# An antibody against the helices and loops of a PIN domain

An asparagine stands out from an acid-rich helix of the target, a PIN domain-containing protein from Candidatus Uhrbacteria, and the heavy chain of an antibody Fv closes around it. All structures and binding effects here are computed and would need testing by experiment.

Target: MPNTSPEKKRILIDSSVIIAGLLSPSGGSAKVLNACREGGVFCYLSPAIRNEVVRNLPANQPSLKEQFERYASSCQTAEVKDEELNEFVGIVDEKDIHVIIAARNAGADVIVSLNRKHLLDNMRIRNVIHVRIITPKTLIREIAL

Starting Fv: VH: QVQLVQSGAEVKKPGSSVKVSCKASGGTSSGGLISWVRQAPGQGLEWMGWINQRFGVTNYAQKFQGRVIITADESSNTAYMELNSLKSEDTAVYYCAKFEISYVYSDDDDHIEYTFIWGQGTMVTVSS VL: DIVLTQTPLSLPVSLGDQASISCRSSQSVLDSDGDSYLHWYLQKPGQSPKLLIYKTSNRASGVPDRFSGSGSGTDFTLKISRVEAEDLGVYFCSQLTSRNRMTFGAGTKLELK

Backbone model:
């Protein structure tokens, strides 16, 4: 008989959620990161998101970089080409375009973010793409973590 | 190397319309933002609006809202600016300019580089 | 719309001089990301403008290091450490803090004494 298990969500987690989850292991962001490590969802990471996380981790807590690398090993890579960035100029703030394209290239169902102004509340994005942008709290509720 | 080539000079009567074309050539990117900027003789630069070529989203300066129509044909890599109800004060050189970005990644400092390439300009003269 | 006021409107120089051009905005051009979206262009006679400086202080590709930009909030400066003949022309500042609207200063003509 064919496998009828529900399809796992394909998610792209932006740097805000990754950093929050590493800094606060008992919080909602951390639950999302653990779901990635345990295989409850399919998780994606782009080189730009990786670089942003590493740059913004506190230098006085070096174990967080090791923890990030363990999380990153559970993710598939979502590539972004430079020429793709220009599709969204004027629609998305330039520093956030790479997140949108990484999610599209990964075939992500959702982007998980804490970035209110630039992503969660950006109605222009919703007019040009179909990927949903949600908080960790919303994802936890939708997939019953 | 991207070049923007604009249509030739035009002489128009008051009350008519003009449509200026801007063709991108020599590049590989079909995306980006095409802005239209004009410069009356002896005057500064005046932004008219832009179009995102991929999605056709436009933004117009308040002064030109209702008179300007900016369009793009992605298949020919050409953008257009149409200005209606021309007056003598619309006499100007009309430029298109392509705005593009690229990400530069480094261990210490990621940043976004800007490229802003201008067409050669199109003189539009409005006289009776 | 944000108004950009450039001073001076005309700047006579000798070759080799240092030149300084001011741009003042009617509202802050500082974005919530910490960057000020204030840019500088040079238009030489009979030519299209060319980007020199983006986001206050970043030199565009191919721009000599004698050009530098600085400032914050509402007050911005373009400096040329040693003016060369190829630097003559009209300098414009512009702003893009709202991706929806763009404005330009009136220009500063850099010319020989």
């Amino acid at each position: 008989m064919p496998n009828t298990s529900p399809e796992k969500k394909r998610i792209l987690i932006d740097s805000s959620v990754i950093i929050a989850g590493l800094l606060s292991p008992s919080g909602g962001s951390a639950k999302v990161l653990n779901a990635c490590r345990e295989g409850g969802v399919f998780c994606y990471l782009s080189p730009a998101i990786r670089n942003e996380v590493v740059r913004n981790l506190p230098a006085n807590q070096p174990s967080l970089k090791e923890q990030f690398e363990r999380y990153a090993s559970s993710c598939q890579t979502a590539e972004v080409k430079d020429e793709e960035l220009n599709e969204f100029v004027g629609i998305v703030d330039e520093k956030d375009i790479h997140v949108i394209i990484a999610a599209r290239n990964a075939g992500a169902d959702v982007i998980v973010s804490l970035n209110r102004k630039h992503l969660l509340d950006n109605m222009r994005i919703r007019n040009v793409i179909h990927v949903r942008i949600i908080t960790p709290k919303t994802l936890i509720r939708e997939i019953a973590l | 190397q991207v070049q923007l080539v604009q249509s030739g000079a035009e002489v128009k009567k008051p009350g008519s319309s003009v449509k200026v074309s801007c063709k991108a050539s020599g590049g590989t990117s079909s995306g980006g933002l095409i802005s239209w900027v004009r410069q009356a003789p002896g005057q500064g630069l005046e932004w008219m609006g832009w179009i995102n070529q991929r999605f056709g989203v436009t933004n117009y300066a308040q002064k030109f809202q209702g008179r300007v129509i900016i369009t793009a044909d992605e298949s020919s890599n050409t953008a257009y600016m149409e200005l209606n109800s021309l007056k003598s004060e619309d006499t100007a050189v009309y430029y298109c300019a392509k705005f593009e970005i690229s990400y530069v990644y480094s261990d210490d400092d990621d940043h976004i580089e800007y490229t802003f390439i201008w067409g050669q300009g199109t003189m539009v003269t409005v006289s009776s | 719309d944000i108004v950009l006021t450039q001073t001076p409107l005309s700047l006579p120089v000798s070759l080799g001089d240092q030149a300084s051009i001011s741009c003042r905005s009617s509202q802050s051009v500082l974005d919530s990301d910490g960057d000020s979206y204030l840019h500088w262009y040079l238009q030489k006679p009979g030519q299209s403008p060319k980007l020199l400086i983006y986001k206050t202080s970043n030199r565009a590709s191919g721009v000599p290091d004698r050009f530098s930009g600085s400032g914050s909030g509402t007050d911005f400066t373009l400096k040329i450490s040693r003016v060369e003949a190829e630097d003559l022309g009209v300098y414009f500042c512009s702003q893009l803090t709202s991706r929806n609207r763009m404005t330009f200063g009136a220009g500063t003509k850099l010319e020989l004494k």

Binder residues carry HC or LC, for heavy or light chain, and are numbered sequentially along each chain. Unlabelled residues belong to the target. Each variant is built on, and compared with, the best design so far, called the incumbent.

## CDR-H1 at N86

With HC G31I, predicted affinity is lower. The glycine grazes N86 and E87, whereas the isoleucine finds no steady partner. The backbone hydrogen bond from HC G32 to N86 disappears, as do the HC R54 salt bridge and HC F55 packing at E87. New CDR-H3 contacts with P47 and A48 apparently fail to compensate.

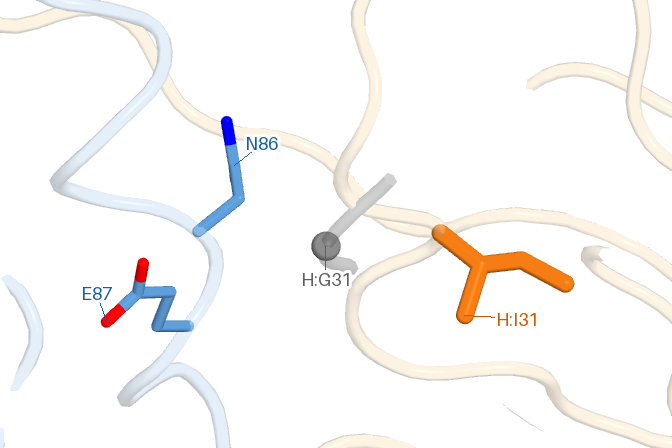
HC G31I near N86 and E87, with the old side chain gray, the new one orange and target residues blue. Dashes in these pictures mark polar contacts in a single prediction; the text counts only contacts that most of the models share.

HC G32E brings a large predicted loss. The glycine's backbone bonds to that of N86, and the variant has no reliable docked structure. A glutamate may be too bulky for so close an approach, and repelled by the acidic helix.

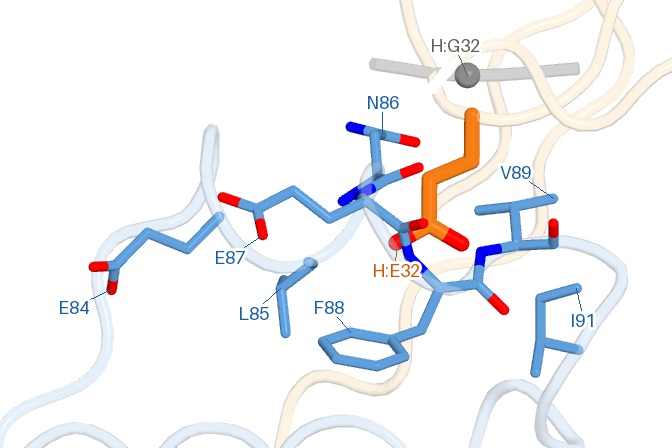
HC G32E overlaid on the incumbent's pose, near L85, N86, E87 and V89.

## CDR-H3 between the acidic helix and H98

HC Y103I + LC R99Y is predicted to be highly deleterious. In the incumbent, the tyrosine rests on H98 and the CDR-L3 arginine forms a salt bridge with E94. The variant cannot be placed with confidence, and either mutation could be responsible.

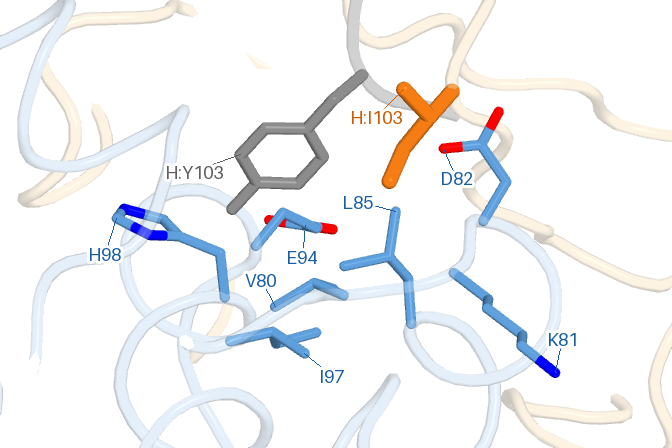
HC Y103I overlaid on the incumbent's pose, near D82, L85 and H98.

Computed binding goes down sharply with HC S102D + I112F + Y114W. Beforehand, the serine has no stable contact, the isoleucine lies against E94 and K95, and the tyrosine brushes E94. No dependable pose emerges. Larger rings might crowd this patch, or the added acid might be repelled.

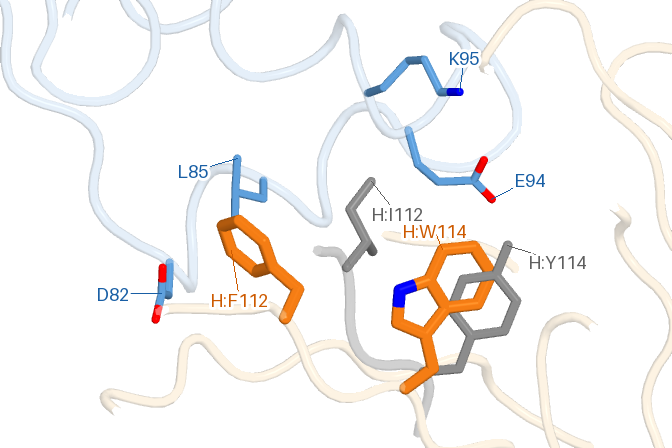
HC I112F and Y114W overlaid on the incumbent's pose, near E94 and K95.

HC Y103G is predicted to be very harmful. The ring that meets H98 is gone, and the binding mode becomes uncertain. Glycine offers no packing surface and loosens the backbone, so this position probably needs a substantial side chain.

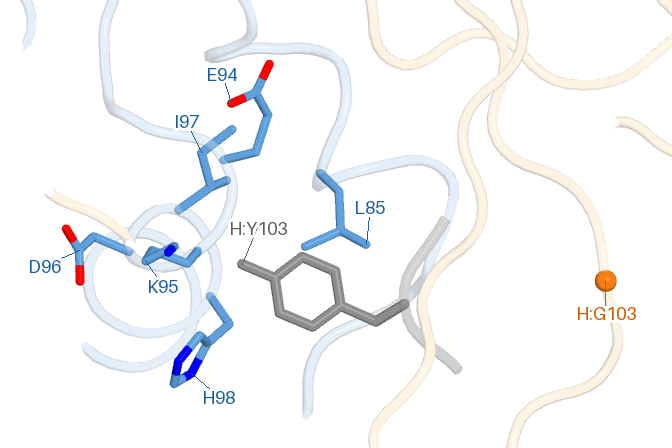
HC Y103G overlaid on the incumbent's pose, near L85, I97 and H98.

## The flanks of N86

HC E100L gives a predicted gain and becomes the incumbent. Both side chains pack on N86, but leucine does so without bringing negative charge toward an acidic helix, a plausible source of the benefit. Further along CDR-H3, HC Y103 gains a backbone hydrogen bond to D82 and contact with A48, and HC Y105 reaches P47. HC I101 stops packing on E94, and HC D110 on R55.

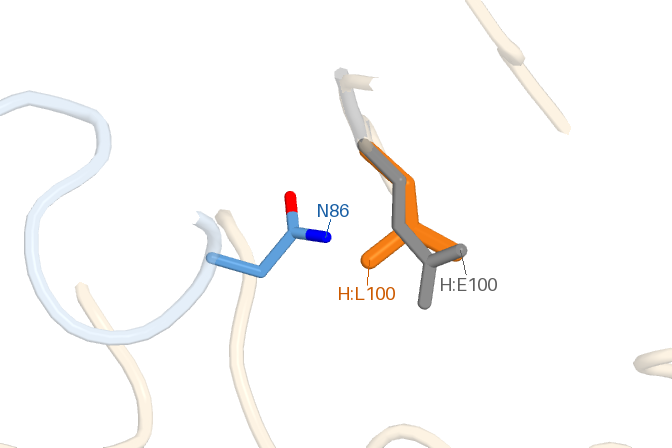
HC E100L beside N86.

Predicted affinity is far lower for HC G32D + N52G + D108N, which yields no trustworthy complex. An acid again replaces the glycine next to N86. CDR-H2 also loses the asparagine that bonds to the backbone of E87 and V89 and leans on I91, while the replaced aspartate only skims R55. The first two changes are the likelier causes, though neither is isolated.

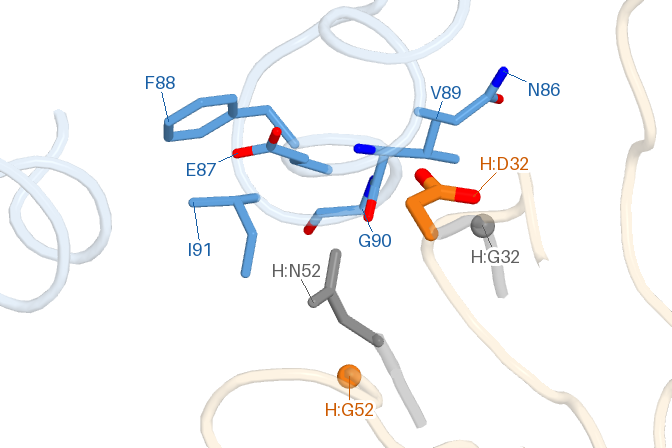
HC N52G and G32D overlaid on the incumbent's pose, near N86, E87, V89 and I91.

On the incumbent carrying HC L100, HC G31I is predicted to be neutral and is not retained. This time the isoleucine packs on N86 and E87, where glycine only brushes N86. That seems to offset the loss of the HC G32 hydrogen bond, HC L33 packing on G90 and HC F55 packing on E87. A mutation's effect can depend on its background.

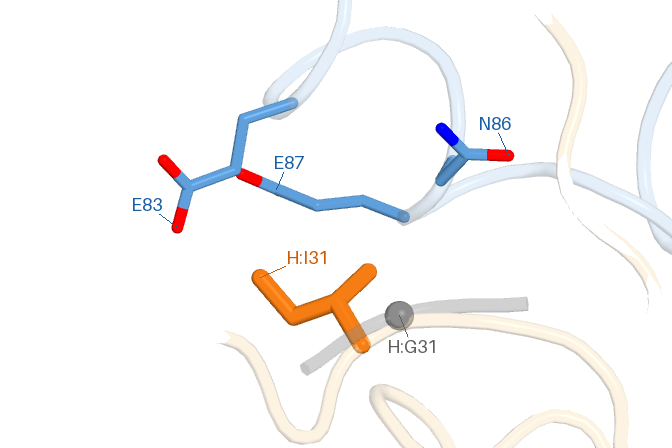
HC G31I beside E83, N86 and E87.

## CDR-H3 along A48 to R55

Computed binding goes up with HC G31I + Y103L + D110Y, and all three are carried forward. HC I31 makes the same trade as before. HC L103 keeps the backbone bond to D82 and packs on L85 instead of A48, a natural pairing of aliphatic side chains.

HC D110 gives up its N51 contacts and R55 salt bridge. The tyrosine replacing it covers A48 and E52, hydrogen-bonds to E52 and H98, and makes a backbone bond to R55. Nearby, HC D108 picks up V54 and a salt bridge with K65, and HC S102 meets D82. Since HC G31I alone is neutral, the CDR-H3 pair probably supplies the gain, in unknown shares.

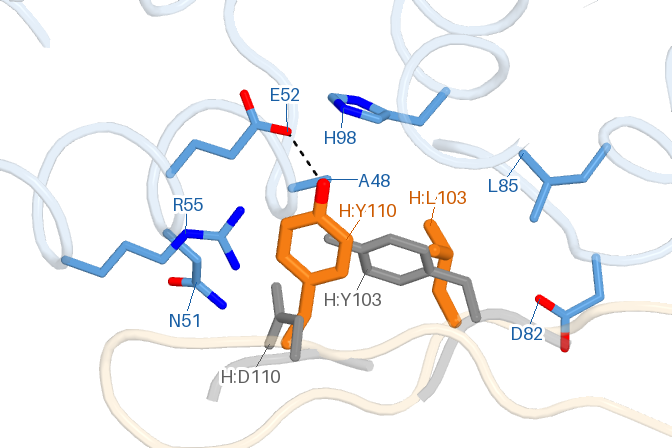
HC D110Y and Y103L among A48, E52, R55, D82, L85 and H98.

HC D109T + LC D35Y is predicted to be deleterious. The threonine hydrogen-bonds to N51 and R55 but cannot keep the aspartate's salt bridge to R55. In CDR-L1, the tyrosine abandons a salt bridge with K95 and finds nothing lasting. Despite some new contacts elsewhere, HC L103 also leaves L85. Removing acids that face basic residues is a reasonable explanation.

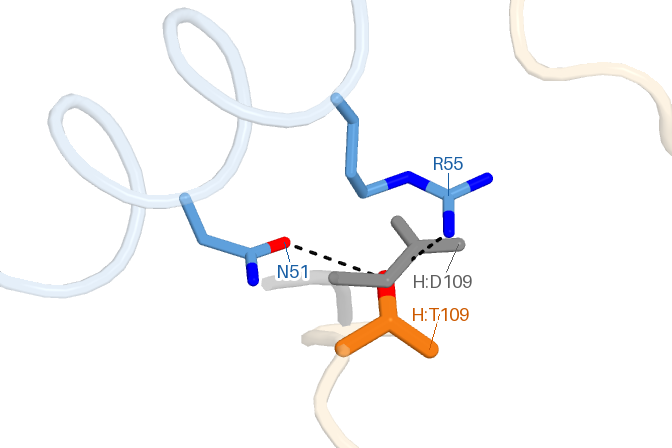
HC D109T beside N51 and R55.

A large predicted loss follows HC I101Y + HC D108N + LC S98H. The tyrosine retains the isoleucine's contacts with L85, N86 and E94 and bonds to the E94 backbone, but trades V89 for I97. HC N108 stays on V54 without the K65 salt bridge, and the histidine loses the serine's hydrogen bond to D93. Any of these losses may contribute.

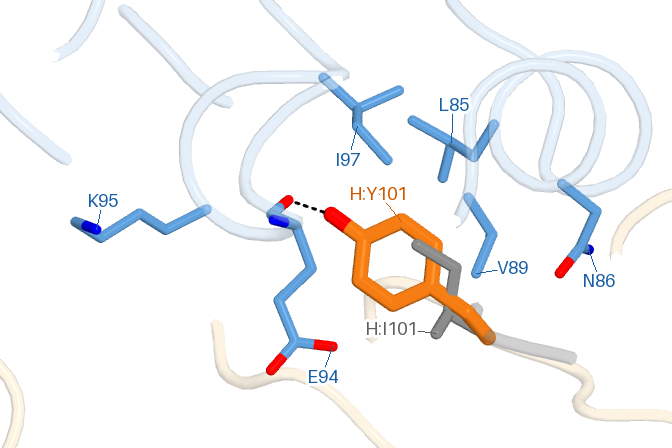
HC I101Y among L85, N86, V89, E94 and I97.

## The light chain and the surface from F88 to H118

LC S32D + N100Y is predicted to be beneficial, and both join the incumbent. The serine by now makes only glancing contact with K117 and H118. Aspartate suits these partners, packing against K117 with a salt bridge and hydrogen-bonding to H118. In CDR-L3, tyrosine replaces an unengaged asparagine and lies on G90, where the lack of a side chain leaves room for a ring. LC D31 also gains a salt bridge with K95. The two mutations' contributions cannot be separated.

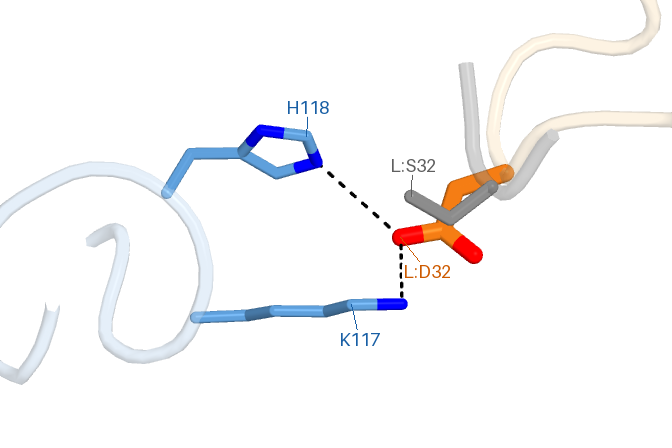
LC S32D beside K117 and H118.

For HC I112Y + LC D31S, predicted affinity is lower. The tyrosine keeps the isoleucine's contact with E94, exchanges K95 for L85, and bonds to the backbone of E94 and H98. The serine forfeits its salt bridge with K95, and LC D33 loses one too. The new hydrogen bonds seem a poor exchange for the hold on this lysine.

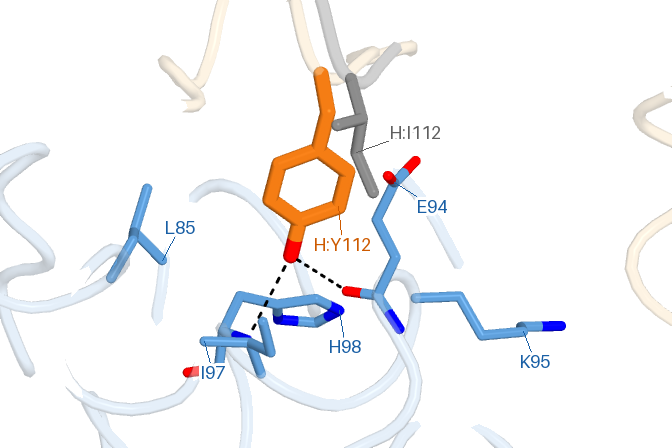
HC I112Y among L85, E94, K95 and H98.

Computed binding goes down with HC L100Y + LC D35W + LC Y100Q. HC Y100 packs on N86 as leucine does. The tryptophan drops the K95 salt bridge with no replacement, and the glutamine merely grazes G90 and R124, where tyrosine sat on G90. The salt bridge from LC K55 to E94 also goes. The contacts point toward the light-chain changes without proving it.

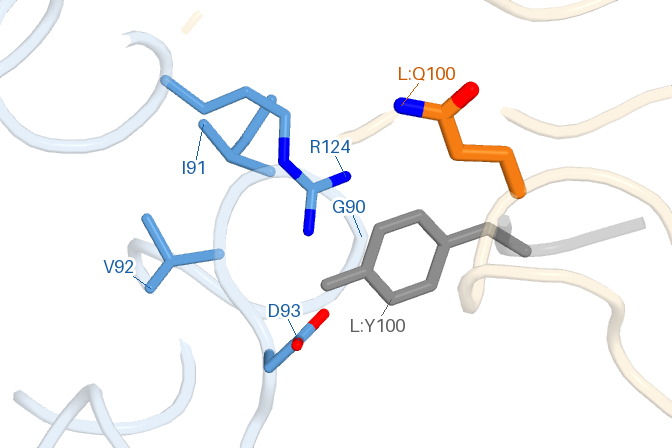
LC Y100Q near G90 and R124.

HC F55W + L100V + Y110R is predicted to be strongly harmful. The tryptophan extends phenylalanine's F88 contact to I91, V128 and I129 and bonds to the E87 backbone, while valine stays on N86. The arginine, however, loses the tyrosine's hold on A48, E52 and R55 and scarcely reaches H98. CDR-H3 also lets go of D82 and P47, and LC R99 comes close to the like-charged K117. Losing the tyrosine plausibly outweighs the broader CDR-H2 packing.

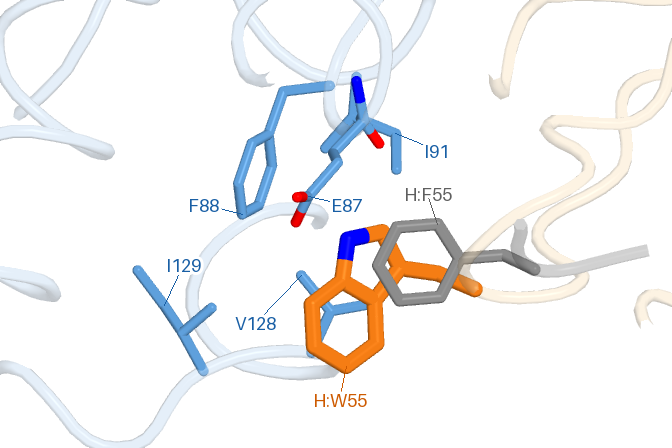
HC F55W among E87, F88, I91, V128 and I129.

## The whole interface

The best design carries HC G31I + E100L + Y103L + D110Y and LC S32D + N100Y. Its modelled pose is confident, and its predicted affinity is far higher than that of the starting Fv.

Final Fv: VH: QVQLVQSGAEVKKPGSSVKVSCKASGGTSSIGLISWVRQAPGQGLEWMGWINQRFGVTNYAQKFQGRVIITADESSNTAYMELNSLKSEDTAVYYCAKFLISLVYSDDDYHIEYTFIWGQGTMVTVSS VL: DIVLTQTPLSLPVSLGDQASISCRSSQSVLDDDGDSYLHWYLQKPGQSPKLLIYKTSNRASGVPDRFSGSGSGTDFTLKISRVEAEDLGVYFCSQLTSRYRMTFGAGTKLELK

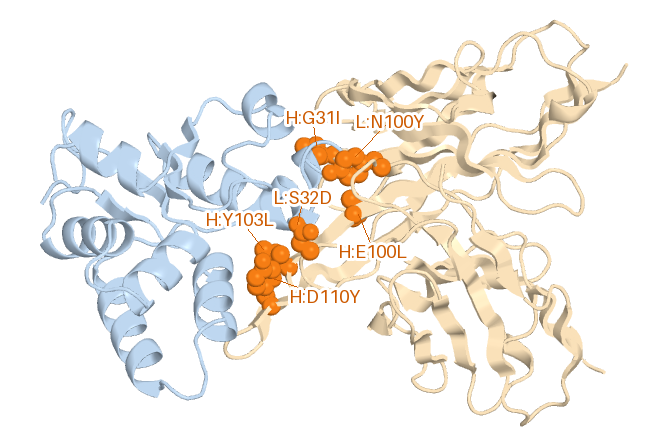
The final complex, with the target pale blue, the binder pale orange and side chains that differ from the start as orange spheres.

Along L85 to V89, the predictions favor aliphatic side chains: leucine at HC 100 and 103, with isoleucine retained at HC 101. Around A48, E52 and H98 they favor tyrosine at HC 110, which can both pack and hydrogen-bond, and over G90 a tyrosine at LC 100. Basic residues are best met by aspartates: HC 108 and 109 for R50, K65 and R55, LC 31, 33 and 35 for K95, and LC 32 for K117.

The predictions argue against an acid at HC 32, glycine at HC 103, and trading those aspartates' salt bridges for neutral contacts. Larger rings at HC 55, 101 and 112 appear only in variants with lower predicted affinity, even when they add contacts. Most of these preferences come from combined mutations, and HC E100L is the only predicted gain shown by one mutation alone.